# Interface mutations in a nanobody against a GNAT acetyltransferase

The target is a GNAT superfamily N-acetyltransferase from Actinomycetes.

Target sequence: MSTNDVVIRRANTSDASAVAEVWLRSYTAALPTVRRAHADEQVRDWFLHVVVPSRETWVATVAGSVVGVMVLDGDHLDQLYLDPSWRGRTIGDRFVALAKERRPGGLELWTFQVNGPAQRFYGRHGFVAVERTDGSGNEEREPDVRYVWRPEPGGLRDDRRG

Starting nanobody (VHH), numbered sequentially along the chain: QLQLVESGGGLVQPGGSLRLSCAASGFTFEDSDMAWVRQPHGKGLEYIATIADNGSFKWYSDSVKGRFTISRDNAKNTLYLQMNSLKPEDTAMYYCAKTHSSTFAHWRLTYKGQGTQVTVSS

Predicted structure:
């Protein structure tokens, strides 16, 4: 199945349920050892009442079905989740490219240290780990890591050429 | 400069009530998710209540659900915690916290105030 069939667009209220289900499936597949602080219904309520109405939320769709979600809040890449069957097909790359376009001044995010695939993914996209914790500052009490992306500043340009 | 200043703690008998306040400055309060976290002496931090920036979503831990109410007044940059039916196990340092969801939909503490002590004792 070609990624050319993937449409990335802003979410609307009717997407909230599908977005939450993608999140729940993706989290379970990626983080089987992390005990979630919030029940499934709280996650659904969060997407319906907070994320979709008040955060910059993008969905990836295939034939009208939501297969991925990205959420930006300020300079934070809050959420990036793909349906497990759609991972590894450049949809994540397209989301990160969009995030950088939407936040050209920089991005930051947190991910759990046990999530090796996520850390490798963000590293490939120029995010740099800047802080690791023992997890005492998050609800799951799971060690996490903060990643930061900054646009490449123009280095000092050599203007001696004429 | 970012500041979170808690007040309203004190000594109260079991079954009593207290109202905590948190004055916020140095950031755009109405754009931030906020939480109350507590730390019993010698124990780790516990998230007990959270509220979304627009106030449309509130969450409570099982230990306080039905007894505590989180609220916010974005015009006054103030976060509140109404604590009713207090129990000895609610004794802790209570902190106002600026939080942010992570890529995994959990609230991540970014700043916490100095705290206000709540002691529930007969």
């Amino acid at each position: 199945m070609s990624t050319n069939d993937v449409v990335i667009r802003r979410a609307n209220t009717s997407d909230a349920s599908a977005v939450a289900e993608v999140w729940l499936r993706s989290y379970t597949a990626a983080l089987p050892t992390v005990r979630r602080a919030h029940a499934d219904e709280q996650v659904r309520d969060w997407f319906l009442h907070v994320v979709v109405p008040s955060r910059e939320t993008w969905v990836a769709t295939v034939a009208g079905s939501v297969v991925g979600v990205m959420v930006l809040d300020g300079d934070h890449l809050d959420q990036l989740y793909l349906d497990p069957s759609w991972r590894g097909r450049t949809i994540g790359d397209r989301f990160v490219a969009l995030a950088k376009e939407r936040r050209p001044g920089g991005l930051e995010l947190w991910t759990f240290q046990v999530n090796g695939p996520a850390q490798r993914f963000y590293g490939r996209h120029g995010f740099v780990a800047v802080e690791r914790t023992d997890g005492s500052g998050n609800e799951e009490r799971e060690p996490d890591v903060r990643y930061v992306w900054r646009p490449e500043p123009g280095g000092l340009r050599d203007d001696r050429r004429g | 400069q970012l500041q979170l200043v808690e007040s309203g703690g004190g000594l109260v008998q079991p079954g009593g009530s207290l109202r905590l306040s948190c004055a916020a400055s140095g950031f755009t309060f109405e754009d931030s998710d906020m939480a109350w976290v507590r730390q019993p002496h010698g124990k780790g931090l516990e998230y007990i209540a959270t509220i979304a920036d627009n106030g449309s979503f509130k969450w409570y831990s099982d230990s306080v659900k039905g007894r505590f109410t989180i609220s916010r007044d974005n015009a006054k940059n103030t976060l509140y915690l109404q604590m009713n039916s207090l129990k000895p196990e609610d004794t802790a340092m209570y902190y106002c916290a600026k939080t942010h969801s992570s890529t995994f939909a959990h609230w991540r503490l970014t700043y916490k105030g100095q705290g206000t002590q709540v002691t529930v004792s007969s």

Every structure and every effect on binding reported here comes from computation, not experiment.

## The binder's CDR2 region and CDR3 loop

Under the binder mutations p.Asp53Glu and p.Ala105Val, predicted affinity for the target holds about steady. Binder Asp53 forms a salt bridge with target Arg55, which the longer glutamate only grazes. Val105 rests against target His38, which alanine scarcely reaches, while binder Phe104 leaves target Tyr27. Gains and losses may cancel, and the starting design remains the current lead.

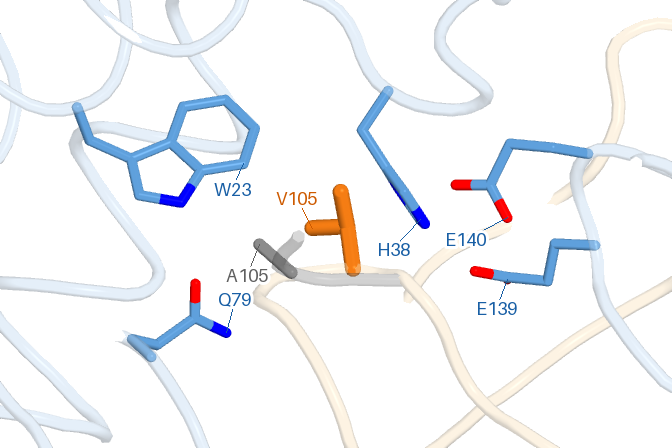
The p.Ala105Val site, with the old side chain gray, the new one orange, and target residues including Trp23, His38 and Gln79 blue. Throughout, dashed lines are the polar contacts of just the one model drawn; the discussion ignores those that don't recur across predictions.

When introduced together, p.Phe57Asn, p.Ser102Glu and p.Thr103Ala severely impair predicted binding. In the lead, binder Phe57 covers target Asp45, Trp46 and Val50, Ser102 lies near target Asp78, and Thr103 pairs with that aspartate's backbone. The mutant cannot be placed reliably. Losing aromatic cover on the helix and bringing an acid near Asp78 are both plausible costs.

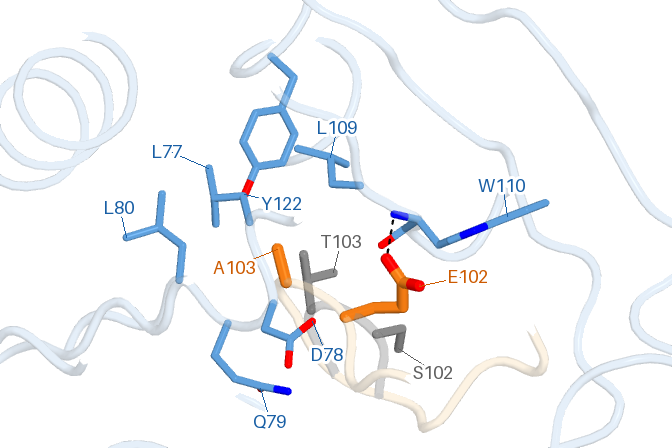
The p.Thr103Ala and p.Ser102Glu sites, with target Asp78, Gln79, Trp110 and Tyr122.

The variant carrying p.Ala52Leu and p.His106Asn is expected to bind the target worse. Binder Ala52 originally sits against target Trp46 and Val50, and His106 against target Phe112, Asn138 and Glu140. Leucine may be too bulky for its site, but no dependable structure emerges to show this.

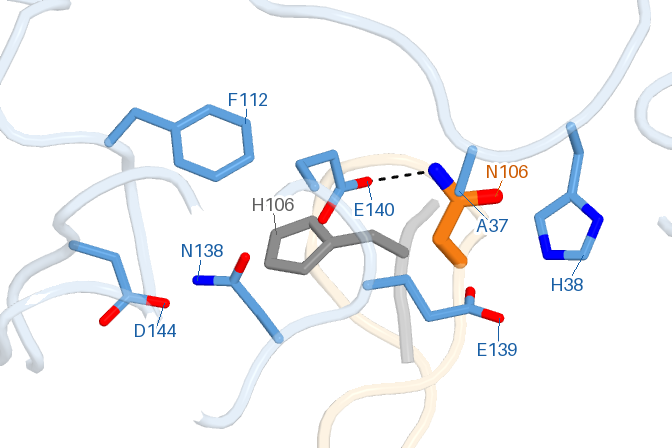
The p.His106Asn site, with target Phe112, Asn138 and Glu140.

Combining p.Ser102Gln and p.Phe104Met is predicted to be a wash. Gln102 reaches target Trp110, which serine only brushes. Met104 trades the phenylalanine's contacts with target Tyr27, Tyr81 and Phe112 for contact with Trp23 and a backbone hydrogen bond to Gln79. A ring at binder position 104 thus appears replaceable, although neither mutation is kept.

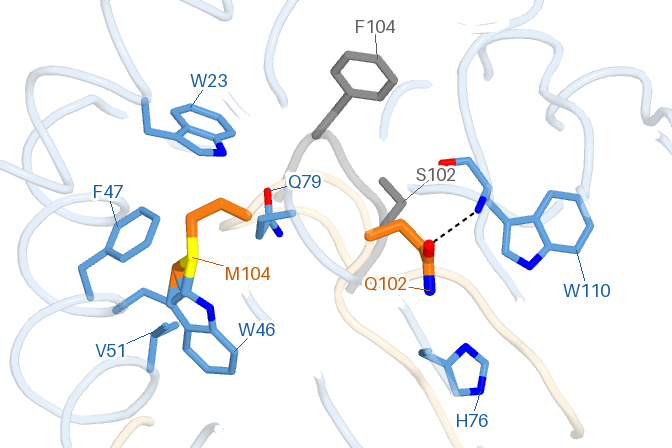
The p.Phe104Met and p.Ser102Gln sites, with the old binder superposed on the new pose beside target Trp23, Gln79 and Trp110.

The pair p.Trp59Asn and p.Ser101Lys seems to diminish modelled affinity sharply. In the lead, binder Trp59 lies against target His38 and Gln42, and Ser101 hydrogen bonds to target Asp78. The mutant's position is uncertain, but asparagine offers much less surface than tryptophan, and lysine may be too long to replace serine despite its complementary charge.

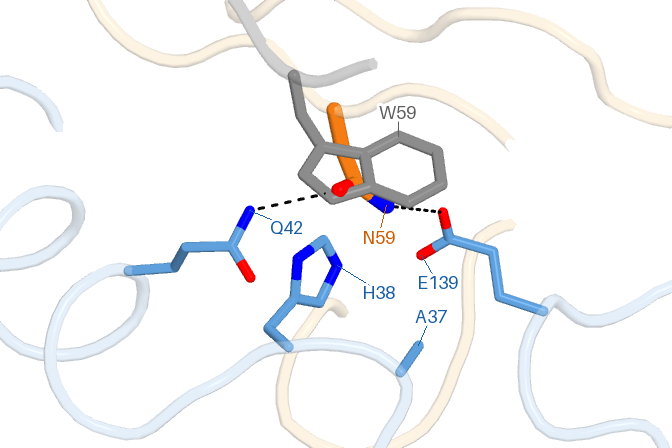
The p.Trp59Asn site, with target Ala37, His38, Gln42 and Glu139.

## CDR3 against the target's strands and adjoining loop

In the variant with p.His106Asn and p.Trp107Tyr, predicted recognition of the target roughly equals that of the current lead. Asn106 keeps only target Phe112 among the histidine's partners. Binder Trp107 contacts target His38, Trp46 and Glu139, whereas tyrosine merely skirts the Gly137 to Glu139 loop. The contacts do not explain why these losses cost so little. Tolerance of Asn106 here does point toward Leu52 as the earlier liability.

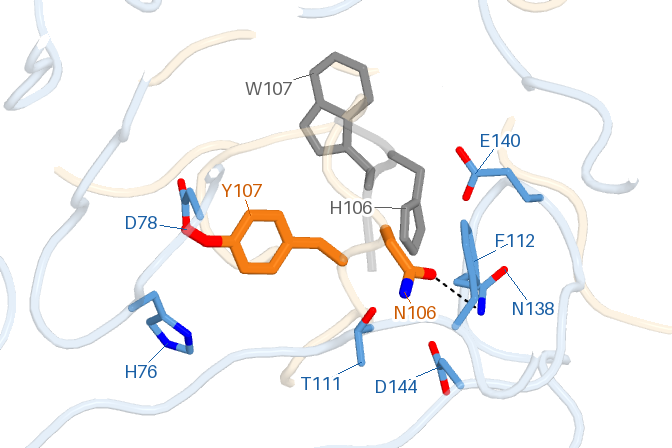
The p.His106Asn and p.Trp107Tyr sites, with target Phe112, Asn138 and Glu140.

Under p.His106Phe and p.Arg108Glu, computed affinity goes down. Phe106 retains target Phe112 but loses Asn138 and Glu140. Binder Arg108 forms a salt bridge with target Asp144 and a hydrogen bond to the Gly137 backbone. Glutamate still lies along target Trp110 and Gly137 but makes neither interaction, and its negative charge beside Asp144 probably adds repulsion.

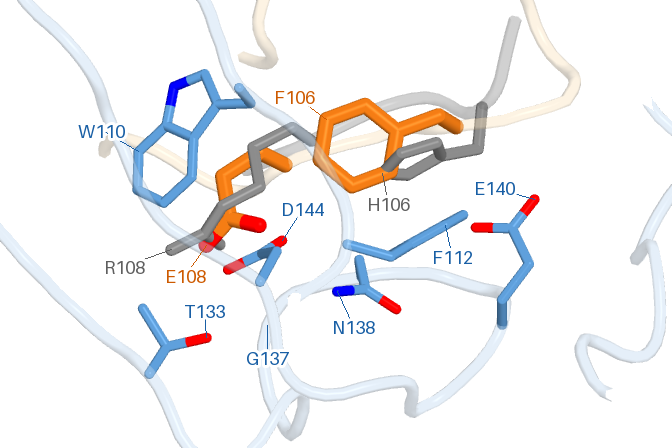
The p.His106Phe and p.Arg108Glu sites, with target Trp110, Phe112, Gly137 and Asp144.

When introduced into the starting binder, p.Thr103Gln and p.His106Phe improve predicted binding. Gln103 preserves the threonine's backbone pairing with target Asp78 and adds pairing with Trp110. It also lies against target Trp110 and Tyr122 and hydrogen bonds to Tyr122 and the Leu77 backbone, as suits a longer side chain ending in an amide. Phe106 moves from the histidine's site to target His38, Gln42, Val43 and Trp46, a partly hydrophobic surface suited to a nonpolar ring. Either mutation may contribute, and both are carried forward in the new lead.

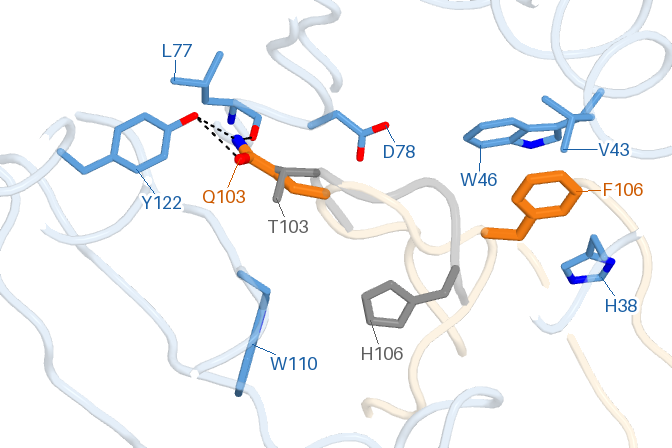
The p.Thr103Gln and p.His106Phe sites, with target His38, Trp46, Leu77, Trp110 and Tyr122.

## The target's aromatic surfaces

The variant combining p.Phe57Ser, p.Phe104Pro and p.Arg108Tyr is expected to bind far worse than the current lead. There, binder Phe57 covers the target's Trp46 helix, Phe104 nestles among target residues including Trp23, Tyr27, Tyr81 and Phe112, and Arg108 pairs with target Asp144. No trustworthy complex results for the mutant. Lost helix cover, a backbone constrained by proline and the missing charge could each matter.

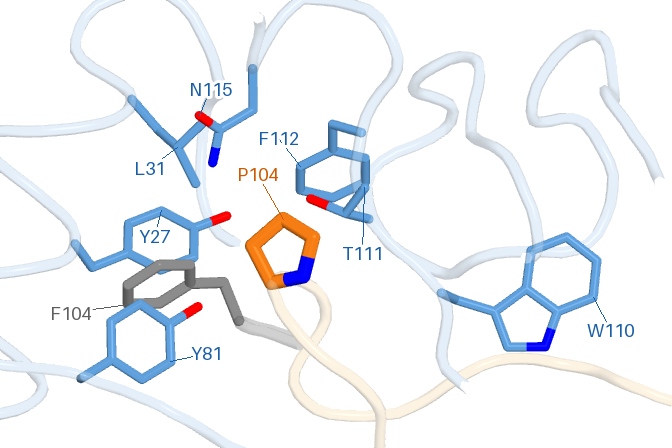
The p.Phe104Pro site, with target Tyr27, Leu31, Tyr81 and Phe112.

Together, p.Asp33Glu, p.Trp59Tyr and p.Phe106Tyr are predicted to be a large setback. Glu33 preserves the salt bridge with target Arg55, and Tyr59 keeps target His38 while adding Gln42 and a hydrogen bond to the Ala37 backbone. Tyr106, however, leaves the phenylalanine's site and only grazes target Glu139 and Glu140, and binder Gln103 loses its bond to target Leu77. The added hydroxyl may fit poorly near target Val43 and Trp46, although its effect is not isolated.

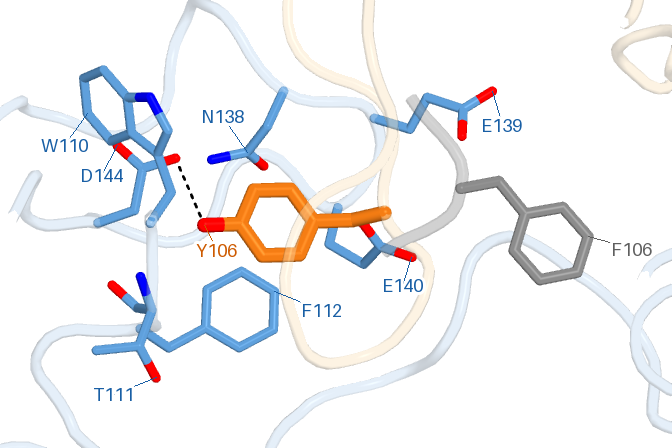
The p.Phe106Tyr site, with target Phe112, Glu139 and Glu140.

The pair p.Ser101Asn and p.Gln103Leu seems to diminish computed affinity. Asn101 stays beside target Trp46 and Asp78 but lacks the serine's hydrogen bonds to Arg55 and Asp78. Leu103 still contacts target Trp110 and Tyr122, yet its hydrocarbon side chain cannot reproduce the glutamine's bonds to Leu77 and Tyr122. New contacts elsewhere apparently fail to compensate, suggesting that this region rewards precise hydrogen bonding.

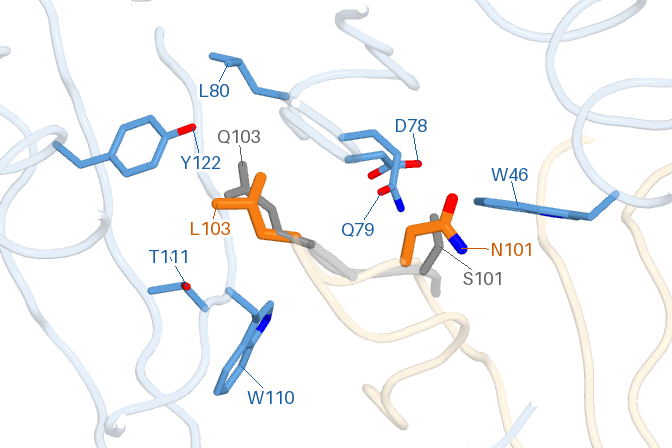
The p.Gln103Leu and p.Ser101Asn sites, with target Trp46, Asp78, Trp110 and Tyr122.

In the variant with p.Phe104Leu and p.Arg108Val, modelled recognition is far poorer than in the current lead. Leu104 leaves much of the phenylalanine's aromatic surroundings for target Trp110, Thr111, Phe112 and Asp144, with a backbone hydrogen bond to Tyr27. The short, uncharged Val108 hardly reaches target Trp110 and Gly137 and loses the Asp144 salt bridge. This again suggests a need for arginine, though Leu104 may share the cost.

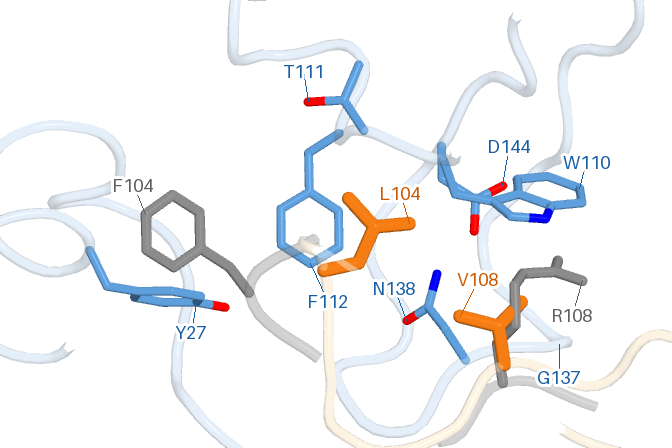
The p.Phe104Leu and p.Arg108Val sites, with target Tyr27, Trp110, Phe112 and Asp144.

## The flanks and tip of CDR3

Under p.His100Thr and p.Trp107Phe, predicted affinity goes up markedly. Thr100 gives up the histidine's hydrogen bonds to target Asp73 and His76, retaining only light contact with His76 and Trp110. Phe107 exchanges the tryptophan's contact with target His38 for Trp46 and stays against Glu139, adding a backbone hydrogen bond there. Farther away, binder Asp53 regains its salt bridge with target Arg55, and binder Asn54 bonds to the target His49 backbone. The smaller side chains may let the whole binder settle more favorably. Both pass into the new lead.

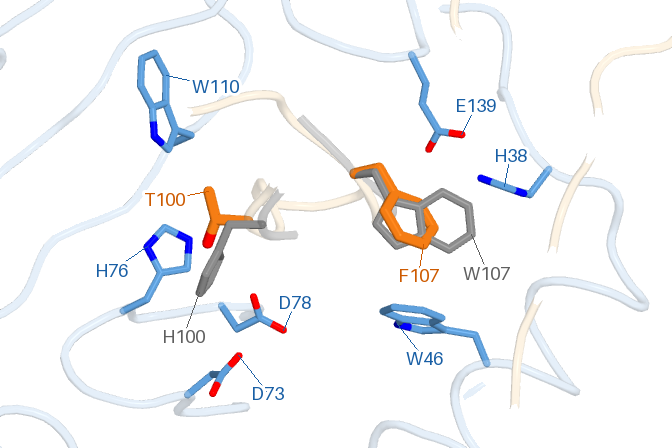
The p.Trp107Phe and p.His100Thr sites, with target His38, Trp46, Asp73, His76 and Glu139.

When introduced into this lead, p.Asn54Asp, p.Phe57Trp and p.Phe104Leu greatly impair predicted binding. Asp54 loses the bond to the target His49 backbone, plausibly because its side chain cannot donate one. Trp57 remains on target His38 and Trp46, exchanging Gln42 for Asp45 and Val50, while Leu104 shifts from target Trp23 and Tyr81 toward Thr111 and Phe112. Binder Asp53 and Ser56 also lose their links to target Arg55 and His49, so a disturbed CDR2 may contribute.

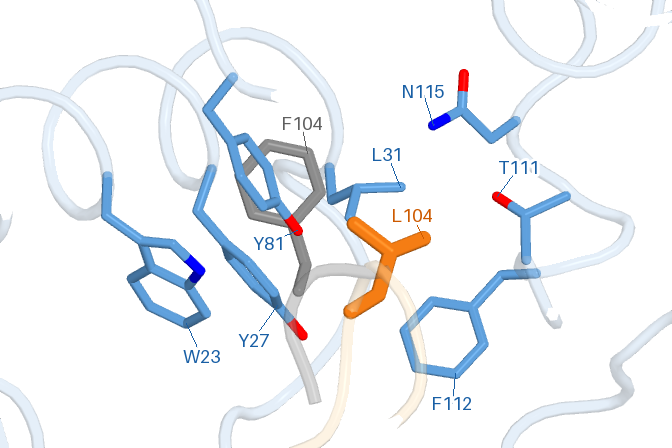
The p.Phe104Leu site, with target Trp23, Tyr27, Leu31, Thr111 and Phe112.

The variant carrying p.Ser56Asn, p.Phe104Gly and p.Ala105Ser is expected to bind better than the current lead. Asn56 rests against target His49 in place of the serine's hydrogen bond. Gly104 surrenders the ring's broad contacts and makes a backbone hydrogen bond to target Tyr27. Ser105 bonds to target Glu140, replacing the alanine's backbone bond to Gln79, and binder Gln103 and Phe106 gain backbone bonds to target Tyr81 and Glu139, respectively. Glycine's flexibility may permit this rearrangement, but the mutations are not separated, and all are retained.

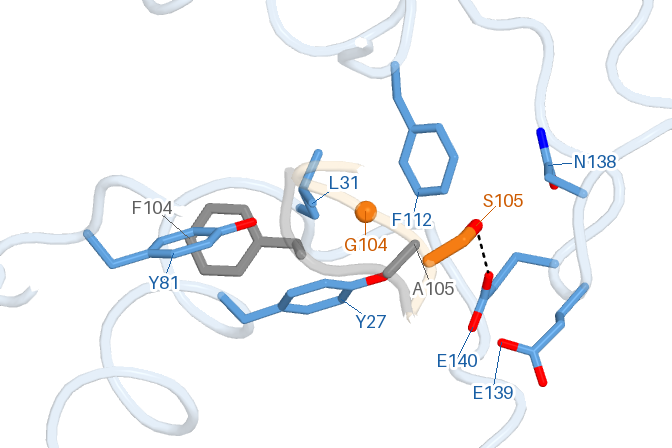
The p.Phe104Gly and p.Ala105Ser sites, with target Tyr27, Tyr81, Glu139 and Glu140.

## The whole interface

The best design overall combines p.Ser56Asn, p.His100Thr, p.Thr103Gln, p.Phe104Gly, p.Ala105Ser, p.His106Phe and p.Trp107Phe. It is predicted to bind far better than the starting nanobody, and its interface is modelled with confidence.

Final sequence: QLQLVESGGGLVQPGGSLRLSCAASGFTFEDSDMAWVRQPHGKGLEYIATIADNGNFKWYSDSVKGRFTISRDNAKNTLYLQMNSLKPEDTAMYYCAKTTSSQGSFFRLTYKGQGTQVTVSS

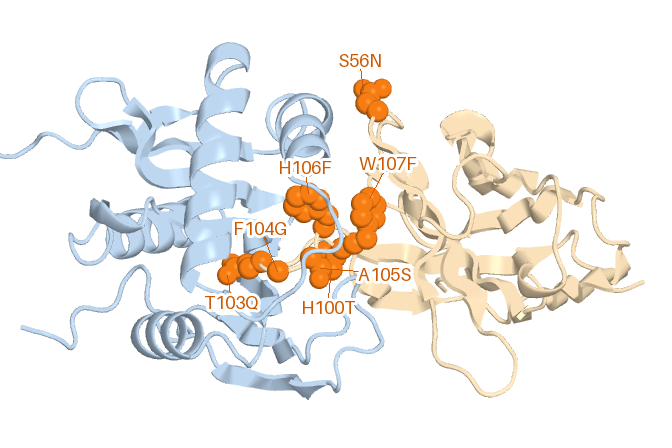
The final complex, with the target pale blue, the binder pale orange and side chains that differ from the start as orange spheres.

Because mutations arrive in groups, preferences at single positions are inferences. Along the target's strands, the predictions favor a small serine at binder position 101 beside Asp78, a glutamine at 103 that bonds to Leu77 and Tyr122, and a positive arginine at 108 opposite Asp144. Around target Trp46, they favor phenylalanines at binder positions 57, 106 and 107, with binder Trp59 on target His38 and a small Ala52 against target Val50.

Compact residues suit binder positions 100, 104 and 105 in the combinations tested, even where bulkier ones touch more of the target. The favored design also keeps acidic binder residues 33 and 53 at target Arg55, a hydrogen bond donor at 54 for target His49, and binder Leu45, Tyr47 and Leu109 along the target's Gly137 to Arg141 loop.

The predictions disfavor combinations that remove the binder's positive charge at 108, replace Phe57, Trp59 or Ser101, enlarge Ala52, make 103 nonpolar, put leucine or proline at 104, or add a hydroxyl to Phe106.